# Mutating a nanobody against a response regulatory domain

The target is a response regulatory domain-containing protein from the Patescibacteria group.

Target sequence: MPEKKTVLVIEDEPSLQEALKLKLGKAGVEVFTASSGEEALEVLKTLRPTLVSLDLLLPKINGLEVLRQIRQNPETANLPVIVVSVSGGNEKLRQAFSFNVVDYIIKSEYTIEEIVKKLKEVLKNL

Starting nanobody, numbered sequentially along its chain: QVQLVETGGGLVQPGGSLRLSCAASGFNFNLFIMGWARQVPGKGLEWVSYIAYLGTSDYQDSVKGRFTISRDNAKSTVYLQMNSLKPEDTAVYYCATATYDYESGIRFDSWGQGTQVTVSS

Predicted starting complex, target first:
């Protein structure tokens, strides 16, 4: 059997988190969720997902700090991370890319179906 | 191993346009951040633009609004459309893969032979 792919969705908005979990799940992807940066870092102590979907706008610890900590930990430094977030302007875009993310999906530019399609496209190459 | 071949350079008058192409072959082209850098005569290598897997891109301030980077993942090709060219754009242009190093940020680890762009009257 092909190895089952897993995604950690780091998103504090419950309806989007739930929609991503449901739609990716229907495509055979095992989905784990975190609603804060702290929860995400705790999950990543033991979980090694195929892909991390990261919202930069999180309560308390912001997503760029989560990304920085992922990259600085040798056990997670090479995890593929894709940003799925609101527009943060050019500065946040450059900061995200300085941490070697796969891409930056601006949530308001796409439907949930389009976001799921993009995530599946990335997973296909992993 | 990734192999990168740049084409499309040449001599052009100020205000003119050129379109550079970069044909990539090798493993995993689709997930690399791809970019263009240039070697300006008498100066070091400087980045020009980069583009992520799904198309998000950024540009050096001096070329914003004049240059457009794009990629066709099905053809393993990256493009740089250069409009409103100026003499200071004269350089050898290199297509490159970009990787991350936590201390130094984005680095270009693999690149081609380059293509000469000359902007002169």
């Amino acid at each position: 059997m092909p190895e089952k792919k897993t995604v950690l969705v780091i998103e504090d908005e419950p309806s989007l988190q739930e929609a991503l979990k449901l739609k990716l799940g229907k495509a055979g992807v095992e989905v784990f969720t975190a609603s804060s940066g702290e929860e995400a870092l705790e999950v990543l102590k033991t979980l090694r997902p195929t892909l991390v979907s990261l919202d930069l706008l999180l309560p308390k610890i912001n997503g760029l700090e989560v990304l920085r900590q992922i990259r600085q930990n040798p056990e997670t430094a090479n995890l593929p991370v894709i940003v799925v977030s609101v527009s943060g302007g050019n500065e946040k875009l450059r900061q995200a890319f300085s941490f070697n993310v796969v891409d930056y999906i601006i949530k308001s530019e796409y439907t949930i179906e389009e976001i799921v399609k993009k995530l599946k496209e990335v997973l296909k190459n992993l | 191993q990734v192999q990168l071949v740049e084409t499309g350079g040449g001599l052009v008058q100020p205000g003119g346009s050129l379109r550079l192409s970069c044909a990539a072959s090798g493993f995993n082209f689709n997930l690399f951040i791809m970019g263009w850098a240039r070697q300006v005569p008498g100066k070091g290598l400087e980045w020009v633009s980069y583009i992520a897997y799904l198309g998000t891109s950024d540009y050096q301030d001096s070329v914003k609004g004049r240059f457009t980077i794009s990629r066709d993942n099905a053809k393993s090709t990256v493009y740089l459309q250069m409009n409103s060219l100026k003499p200071e754009d004269t350089a050898v242009y290199y297509c490159a893969t970009a990787t991350y190093d936590y201390e130094s940020g984005i680095r270009f680890d693999s690149w081609g032979q380059g293509t000469q762009v000359t902007v002169s009257s």

All structures and outcomes here are computed predictions, untested by experiment.

## Trial 1

What verdict would you give a binder with glycine in place of Glu103, proline in place of Ile106 and tyrosine in place of Phe108?

Prediction: Neutral; binding is flat. Position 106 loses its packing against target Ser98, apparently cheaply, and the other two never steadily touch the target. The starting design remains the current lead.

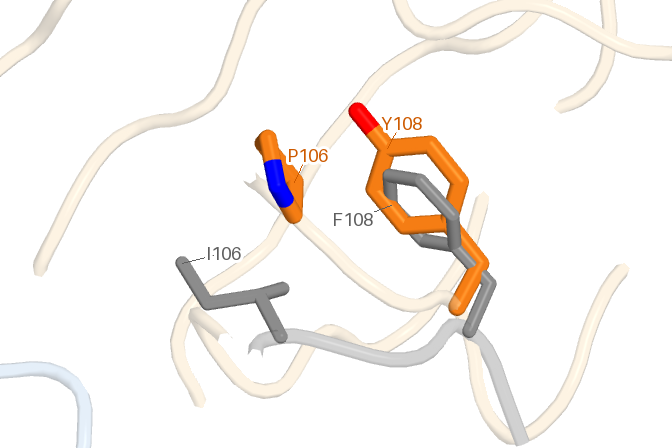
Proline in place of Ile106 and tyrosine in place of Phe108 are overlaid, old gray and new orange, with no target residue (blue elsewhere) near enough to draw. Each close-up shows one of several predicted models, with close polar atoms joined by dashes; the text goes by what most predictions agree on, which may be fewer bonds.

## Trial 2

Briefly: what do leucine in place of Phe32, glycine in place of Thr99 and proline in place of Ile106 do for binding?

Prediction: They improve it, and this becomes the current lead. Pro106 keeps the contact with target Ser98, Gly99 now grazes target Asn100, and position 32 still makes no steady contact. These small changes leave the gain unexplained.

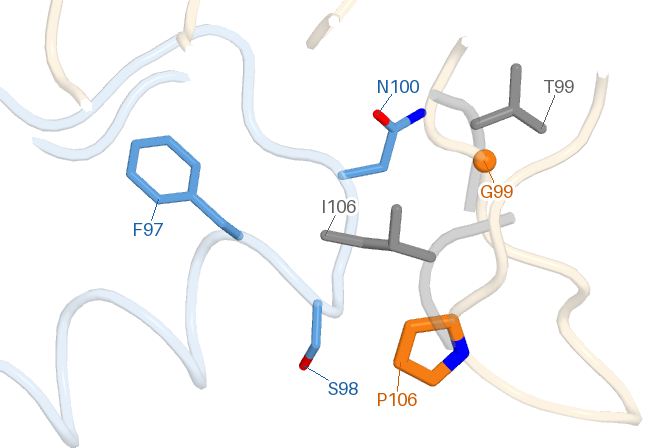
Proline in place of Ile106 and glycine in place of Thr99, with target Phe97, Ser98 and Asn100.

## Trial 3

Any binding penalty from isoleucine in place of Asn30, phenylalanine in place of Leu54 and valine in place of Gly99?

Prediction: None, and no bonus either, so the current lead stays. In CDR2, Phe54 keeps leucine's contacts and adds target Ile82 and Glu121, while Ile30 loses a hydrogen bond to target Asn125. Gains and losses may cancel.

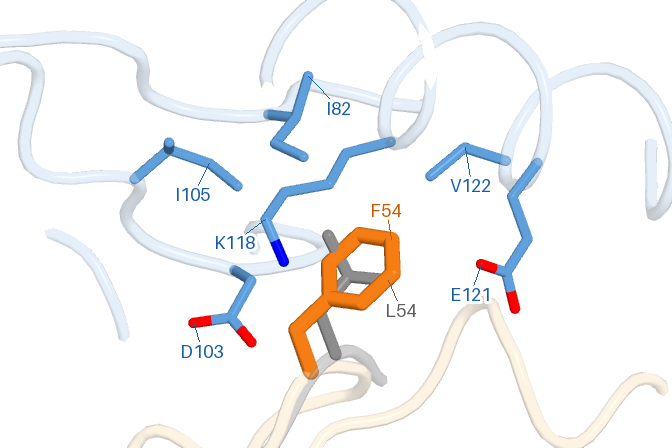
Phenylalanine in place of Leu54, with target Ile82, Asp103 and Glu121.

## Trial 4

Does the nanobody bind better with glycine in place of Ala52, leucine in place of Gly55 and serine in place of Tyr100?

Prediction: No, worse. Gly52 only brushes target Phe97 and Asp103, where alanine packed, and Ser100 in CDR3 loses tyrosine's contacts with target Arg71 and Phe99. The smaller residues probably cover too little surface.

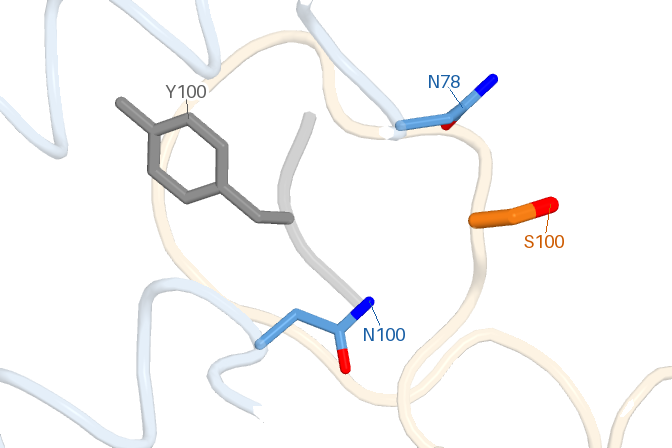
Serine in place of Tyr100, poses overlaid, with target Asn78 and Asn100.

## Trial 5

Would phenylalanine in place of Ile33, threonine in place of Leu54 and leucine in place of Tyr100 disrupt binding?

Prediction: Yes, severely. The binder shifts, Thr54 loses target Ile105 and Val122, and Leu100 trades target Arg71 and Phe99 for Phe97. Short, polar threonine may suit leucine's nonpolar patch poorly.

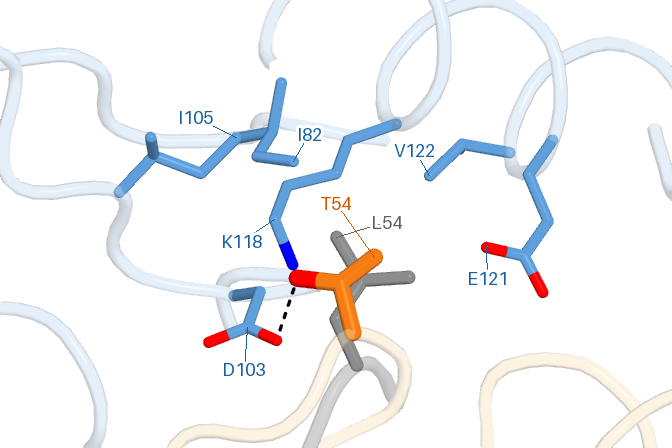
Threonine in place of Leu54, with target Asp103, Ile105 and Val122.

## Trial 6

What verdict would you give proline in place of Ile33, leucine in place of Tyr50 and asparagine in place of Tyr53?

Prediction: Unfavourable; binding goes down. The pose shifts, positions 33 and 50 leave target Phe97, and position 53 loses its hydrogen bonds to target Val102 and Asn125. Any of the mutations could be responsible.

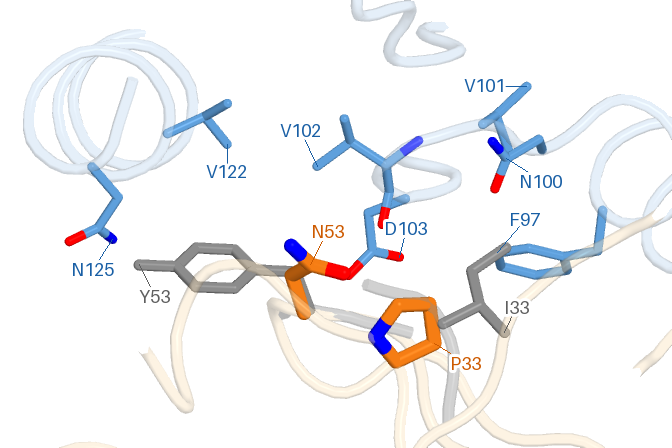
Asparagine in place of Tyr53 and proline in place of Ile33, with target Phe97, Val102 and Asn125.

## Trial 7

Briefly: what do isoleucine in place of Leu31, isoleucine in place of Ala98 and threonine in place of Arg107 do for binding?

Prediction: They improve it, and all three join the current lead. In CDR1, Ile31 keeps target Val102 and Leu126 and exchanges Val122 for Pro80. Its branching may fit this hydrophobic patch better, though the other mutations could contribute despite little or no contact.

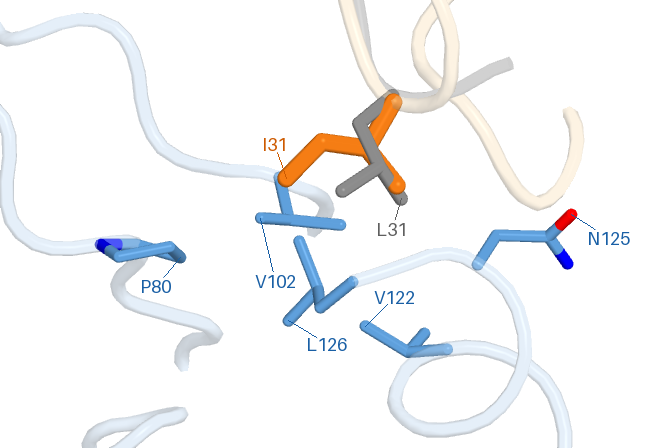
Isoleucine in place of Leu31, with target Pro80, Val102 and Leu126.

## Trial 8

Any binding penalty from proline in place of Ala52, glutamate in place of Leu54 and phenylalanine in place of Tyr102?

Prediction: Yes, a large one. The binder cannot be placed reliably, so explanations are tentative. Glutamate brings charge where leucine met target Ile105 and Val122, and proline may distort CDR2.

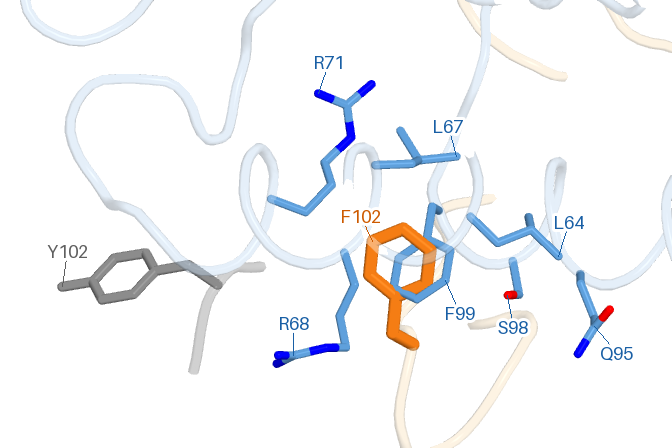
Phenylalanine in place of Tyr102, laid onto the earlier pose, with target Arg68, Arg71 and Phe99.

## Trial 9

Does the nanobody bind better with tyrosine in place of Ile31, leucine in place of Tyr53 and tyrosine in place of Leu54?

Prediction: No, far worse. No dependable pose emerges. Leucine cannot reproduce Tyr53's side-chain hydrogen bond to target Asn125, and the new rings may crowd the interface.

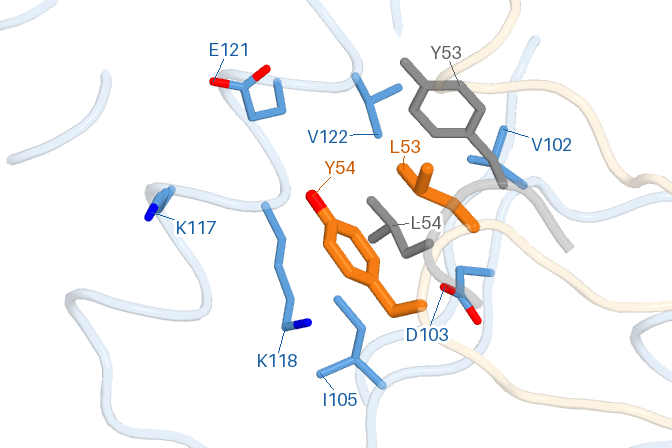
Tyrosine in place of Leu54 and leucine in place of Tyr53, with target Val102, Asp103 and Val122.

## Trial 10

Would glycine in place of Tyr53, tryptophan in place of Leu54 and asparagine in place of Gly99 disrupt binding?

Prediction: Yes, severely. Gly53 keeps its backbone bond to target Val102 but loses tyrosine's side-chain contacts. Trp54 gains a hydrogen bond to target Glu121 while leaving Ile105 and Lys118. Bulk at 54 apparently cannot replace the neighbouring ring.

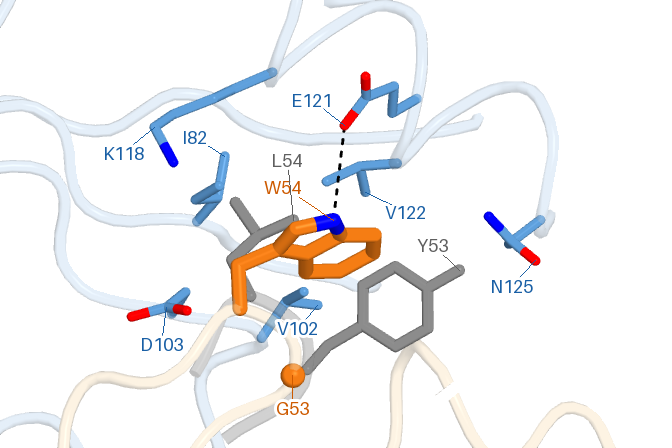
Tryptophan in place of Leu54 and glycine in place of Tyr53, with target Val102, Glu121 and Asn125.

## Trial 11

What verdict would you give arginine in place of Ile31, proline in place of Tyr50 and glutamate in place of Pro106?

Prediction: Unfavourable; binding falls sharply. Arg31 loses target Pro80 and Val102, and Glu106 loses target Ser98. Charge probably suits the patch around position 31 poorly, while Pro50, though still against target Phe97, may strain its own strand.

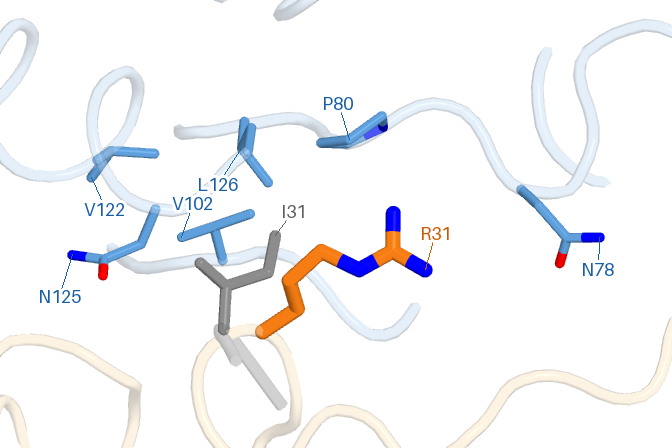
Arginine in place of Ile31, with target Pro80, Val102 and Leu126.

## Trial 12

Briefly: what do valine in place of Leu54, lysine in place of Thr56 and tryptophan in place of Tyr102 do for binding?

Prediction: They impair it greatly, leaving the pose uncertain. Thr56 hydrogen-bonded to target Asp103, and lysine may be too long for that role despite its complementary charge. Valine also has less reach than leucine.

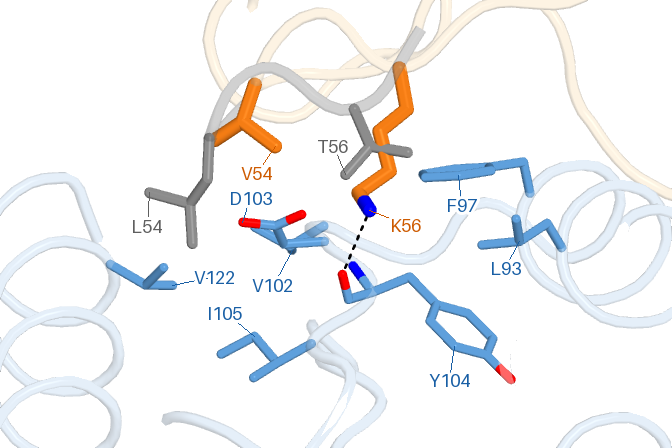
Valine in place of Leu54 and lysine in place of Thr56, with target Phe97, Asp103 and Ile105.

## Trial 13

Any binding penalty from asparagine in place of Tyr53, serine in place of Gly55 and leucine in place of Tyr59?

Prediction: Yes, a heavy one. Backbone bonds to target Val102 and Asp103 survive, but Asn53 loses target Val122 and Asn125. Backbone pairing alone seems insufficient, and serine may also strain a turn suited to glycine.

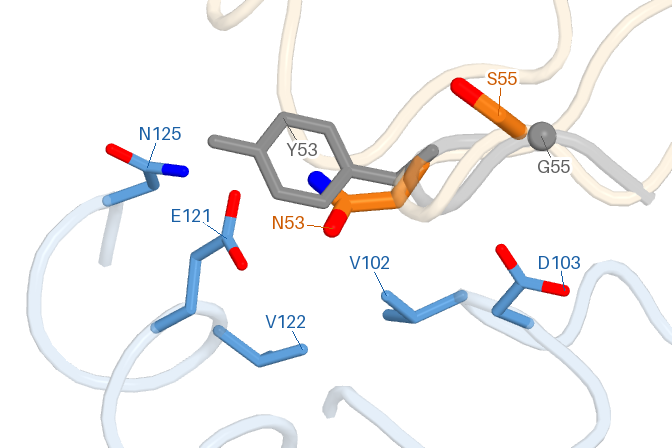
Asparagine in place of Tyr53 and serine in place of Gly55, with target Val102, Asp103 and Asn125.

## Trial 14

Does the nanobody bind better with leucine in place of Tyr50, alanine in place of Ser57 and serine in place of Glu103?

Prediction: Yes, better; this becomes the current lead. Leu50 still rests against target Phe97, suggesting a ring is unnecessary there. Ala57 grazes target Leu93, and binder Thr56 and Asp58 gain packing against target Leu93 and Arg94, respectively. No single mutation can be credited.

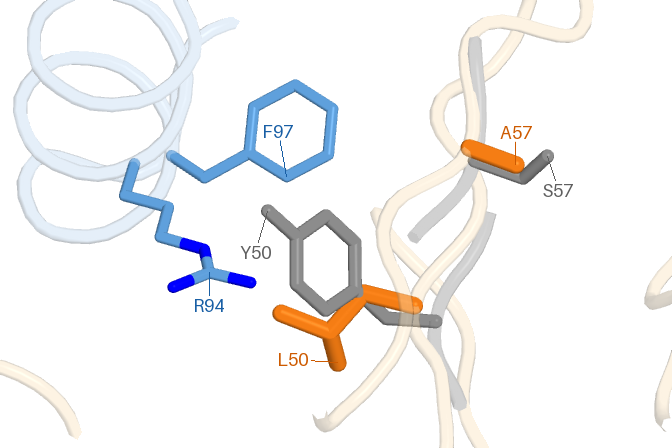
Leucine in place of Tyr50 and alanine in place of Ser57, with target Arg94 and Phe97.

## Trial 15

Would isoleucine in place of Gly55, leucine in place of Tyr59 and threonine in place of Tyr100 disrupt binding?

Prediction: Yes, severely. Ile55 loses the backbone bond to target Asp103, and Thr100 loses target Arg71, Ser98 and Phe99. Threonine probably cannot span the surface that tyrosine covered.

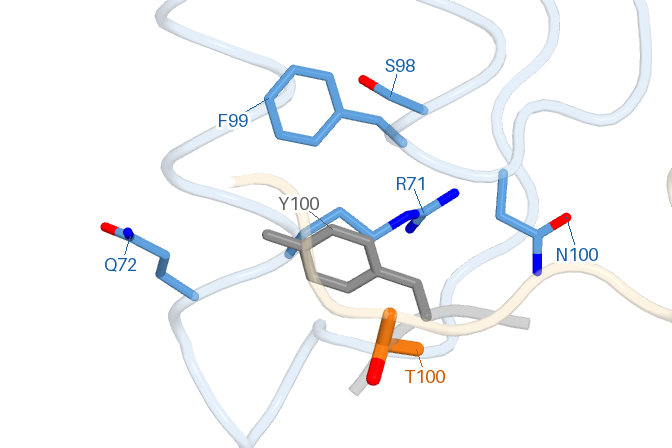
Threonine in place of Tyr100, with target Arg71, Ser98 and Phe99.

## Trial 16

What verdict would you give isoleucine in place of Leu50, glutamate in place of Tyr53 and alanine in place of Leu54?

Prediction: Unfavourable; binding drops steeply, with no trustworthy pose. Alanine probably cannot match leucine's packing against target Lys118 and Val122, and glutamate may be repelled by target Asp103 and Glu121.

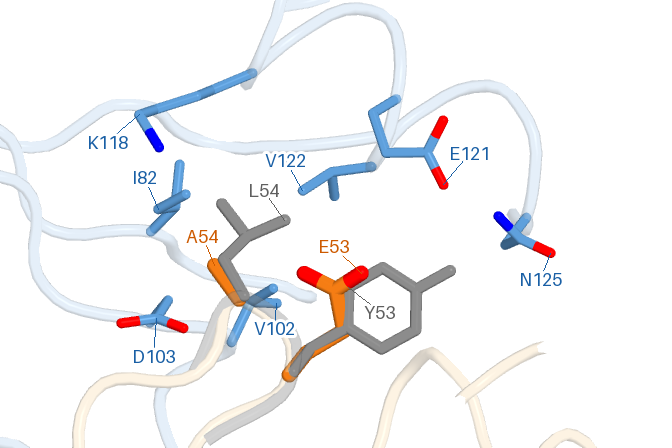
Alanine in place of Leu54 and glutamate in place of Tyr53, laid onto the earlier pose, with target Asp103, Glu121 and Val122.

## Trial 17

Briefly: what do glycine in place of Tyr53, asparagine in place of Thr56 and aspartate in place of Tyr102 do for binding?

Prediction: They impair it. Gly53 loses target Asn125, Asn56 keeps its hydrogen bonds but leaves target Leu93 and Phe97, and Asp102 gives up packing against target Gln72 and Pro74. New hydrogen bonds from CDR1 to target Asn125 apparently cannot compensate.

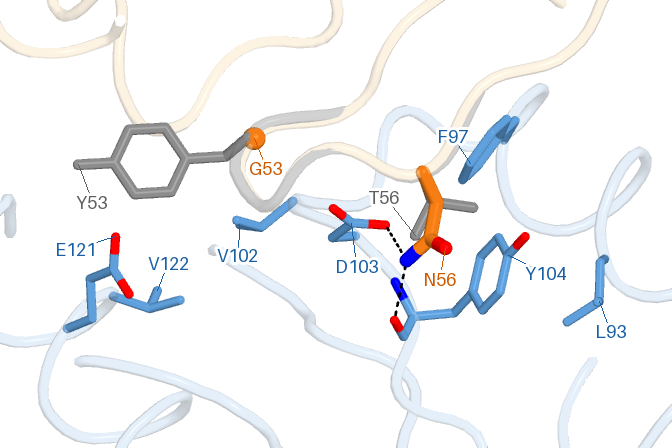
Asparagine in place of Thr56 and glycine in place of Tyr53, with target Phe97, Asp103 and Tyr104.

## Trial 18

Any binding penalty from leucine in place of Gly55, aspartate in place of Tyr100 and threonine in place of Tyr102?

Prediction: Yes, a large one. Leu55 keeps its backbone bond, but Asp100 loses all steady contact and Thr102 trades target Gln72 and Pro74 for Phe99. Removing both CDR3 rings plausibly sacrifices too much packing.

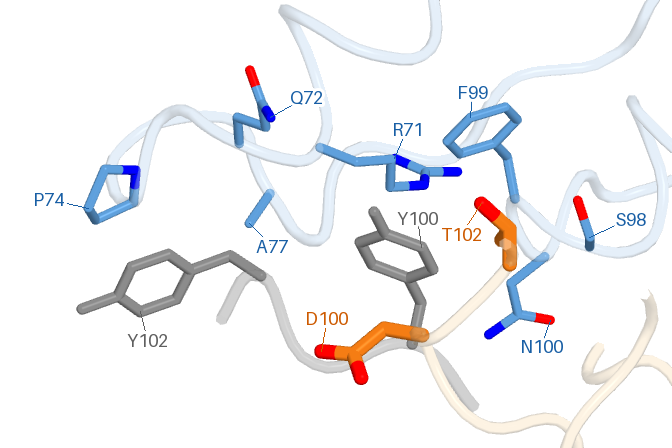
Aspartate in place of Tyr100 and threonine in place of Tyr102, with target Arg71, Gln72 and Phe99.

## What the predictions favour

The best design combines the mutations of trials 2, 7 and 14. It is predicted to bind far better than the start, with moderate confidence in its modelled interface.

Final sequence: QVQLVETGGGLVQPGGSLRLSCAASGFNFNILIMGWARQVPGKGLEWVSLIAYLGTADYQDSVKGRFTISRDNAKSTVYLQMNSLKPEDTAVYYCATIGYDYSSGPTFDSWGQGTQVTVSS

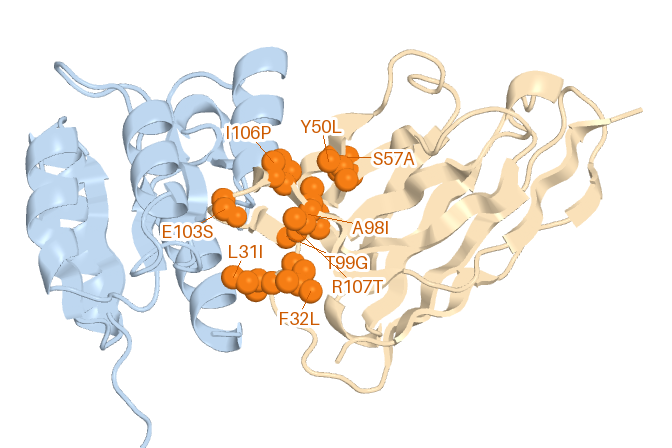
The final complex, with the target pale blue, the binder pale orange and mutated side chains as orange spheres.

CDR2 carries the core of the interface, with the backbone of binder residues 53–55 bonding to target Val102 and Asp103. The predictions favour small Ala52, Tyr53 for packing and a hydrogen bond to target Asn125, a sizeable hydrophobe at 54 (leucine, with phenylalanine apparently tolerated), flexible Gly55, and Thr56, which combines hydrogen bonding with nonpolar contact.

Around that core, they favour aliphatic residues at binder position 31, against target Val102 and Leu126, and at 33 and 50, against target Phe97. Acidic binder Asp58 and Asp61 pair with target Arg94, while binder Tyr100 and Tyr102 cover the target around Arg71, Pro74 and Phe99.

Because mutations came in groups, these preferences are inferences. Still, the predictions argue against replacing binder Tyr53 or Tyr100, enlarging Gly55, shrinking Leu54, placing charge at 31, 54 or 56, and putting proline at 33, 50 or 52.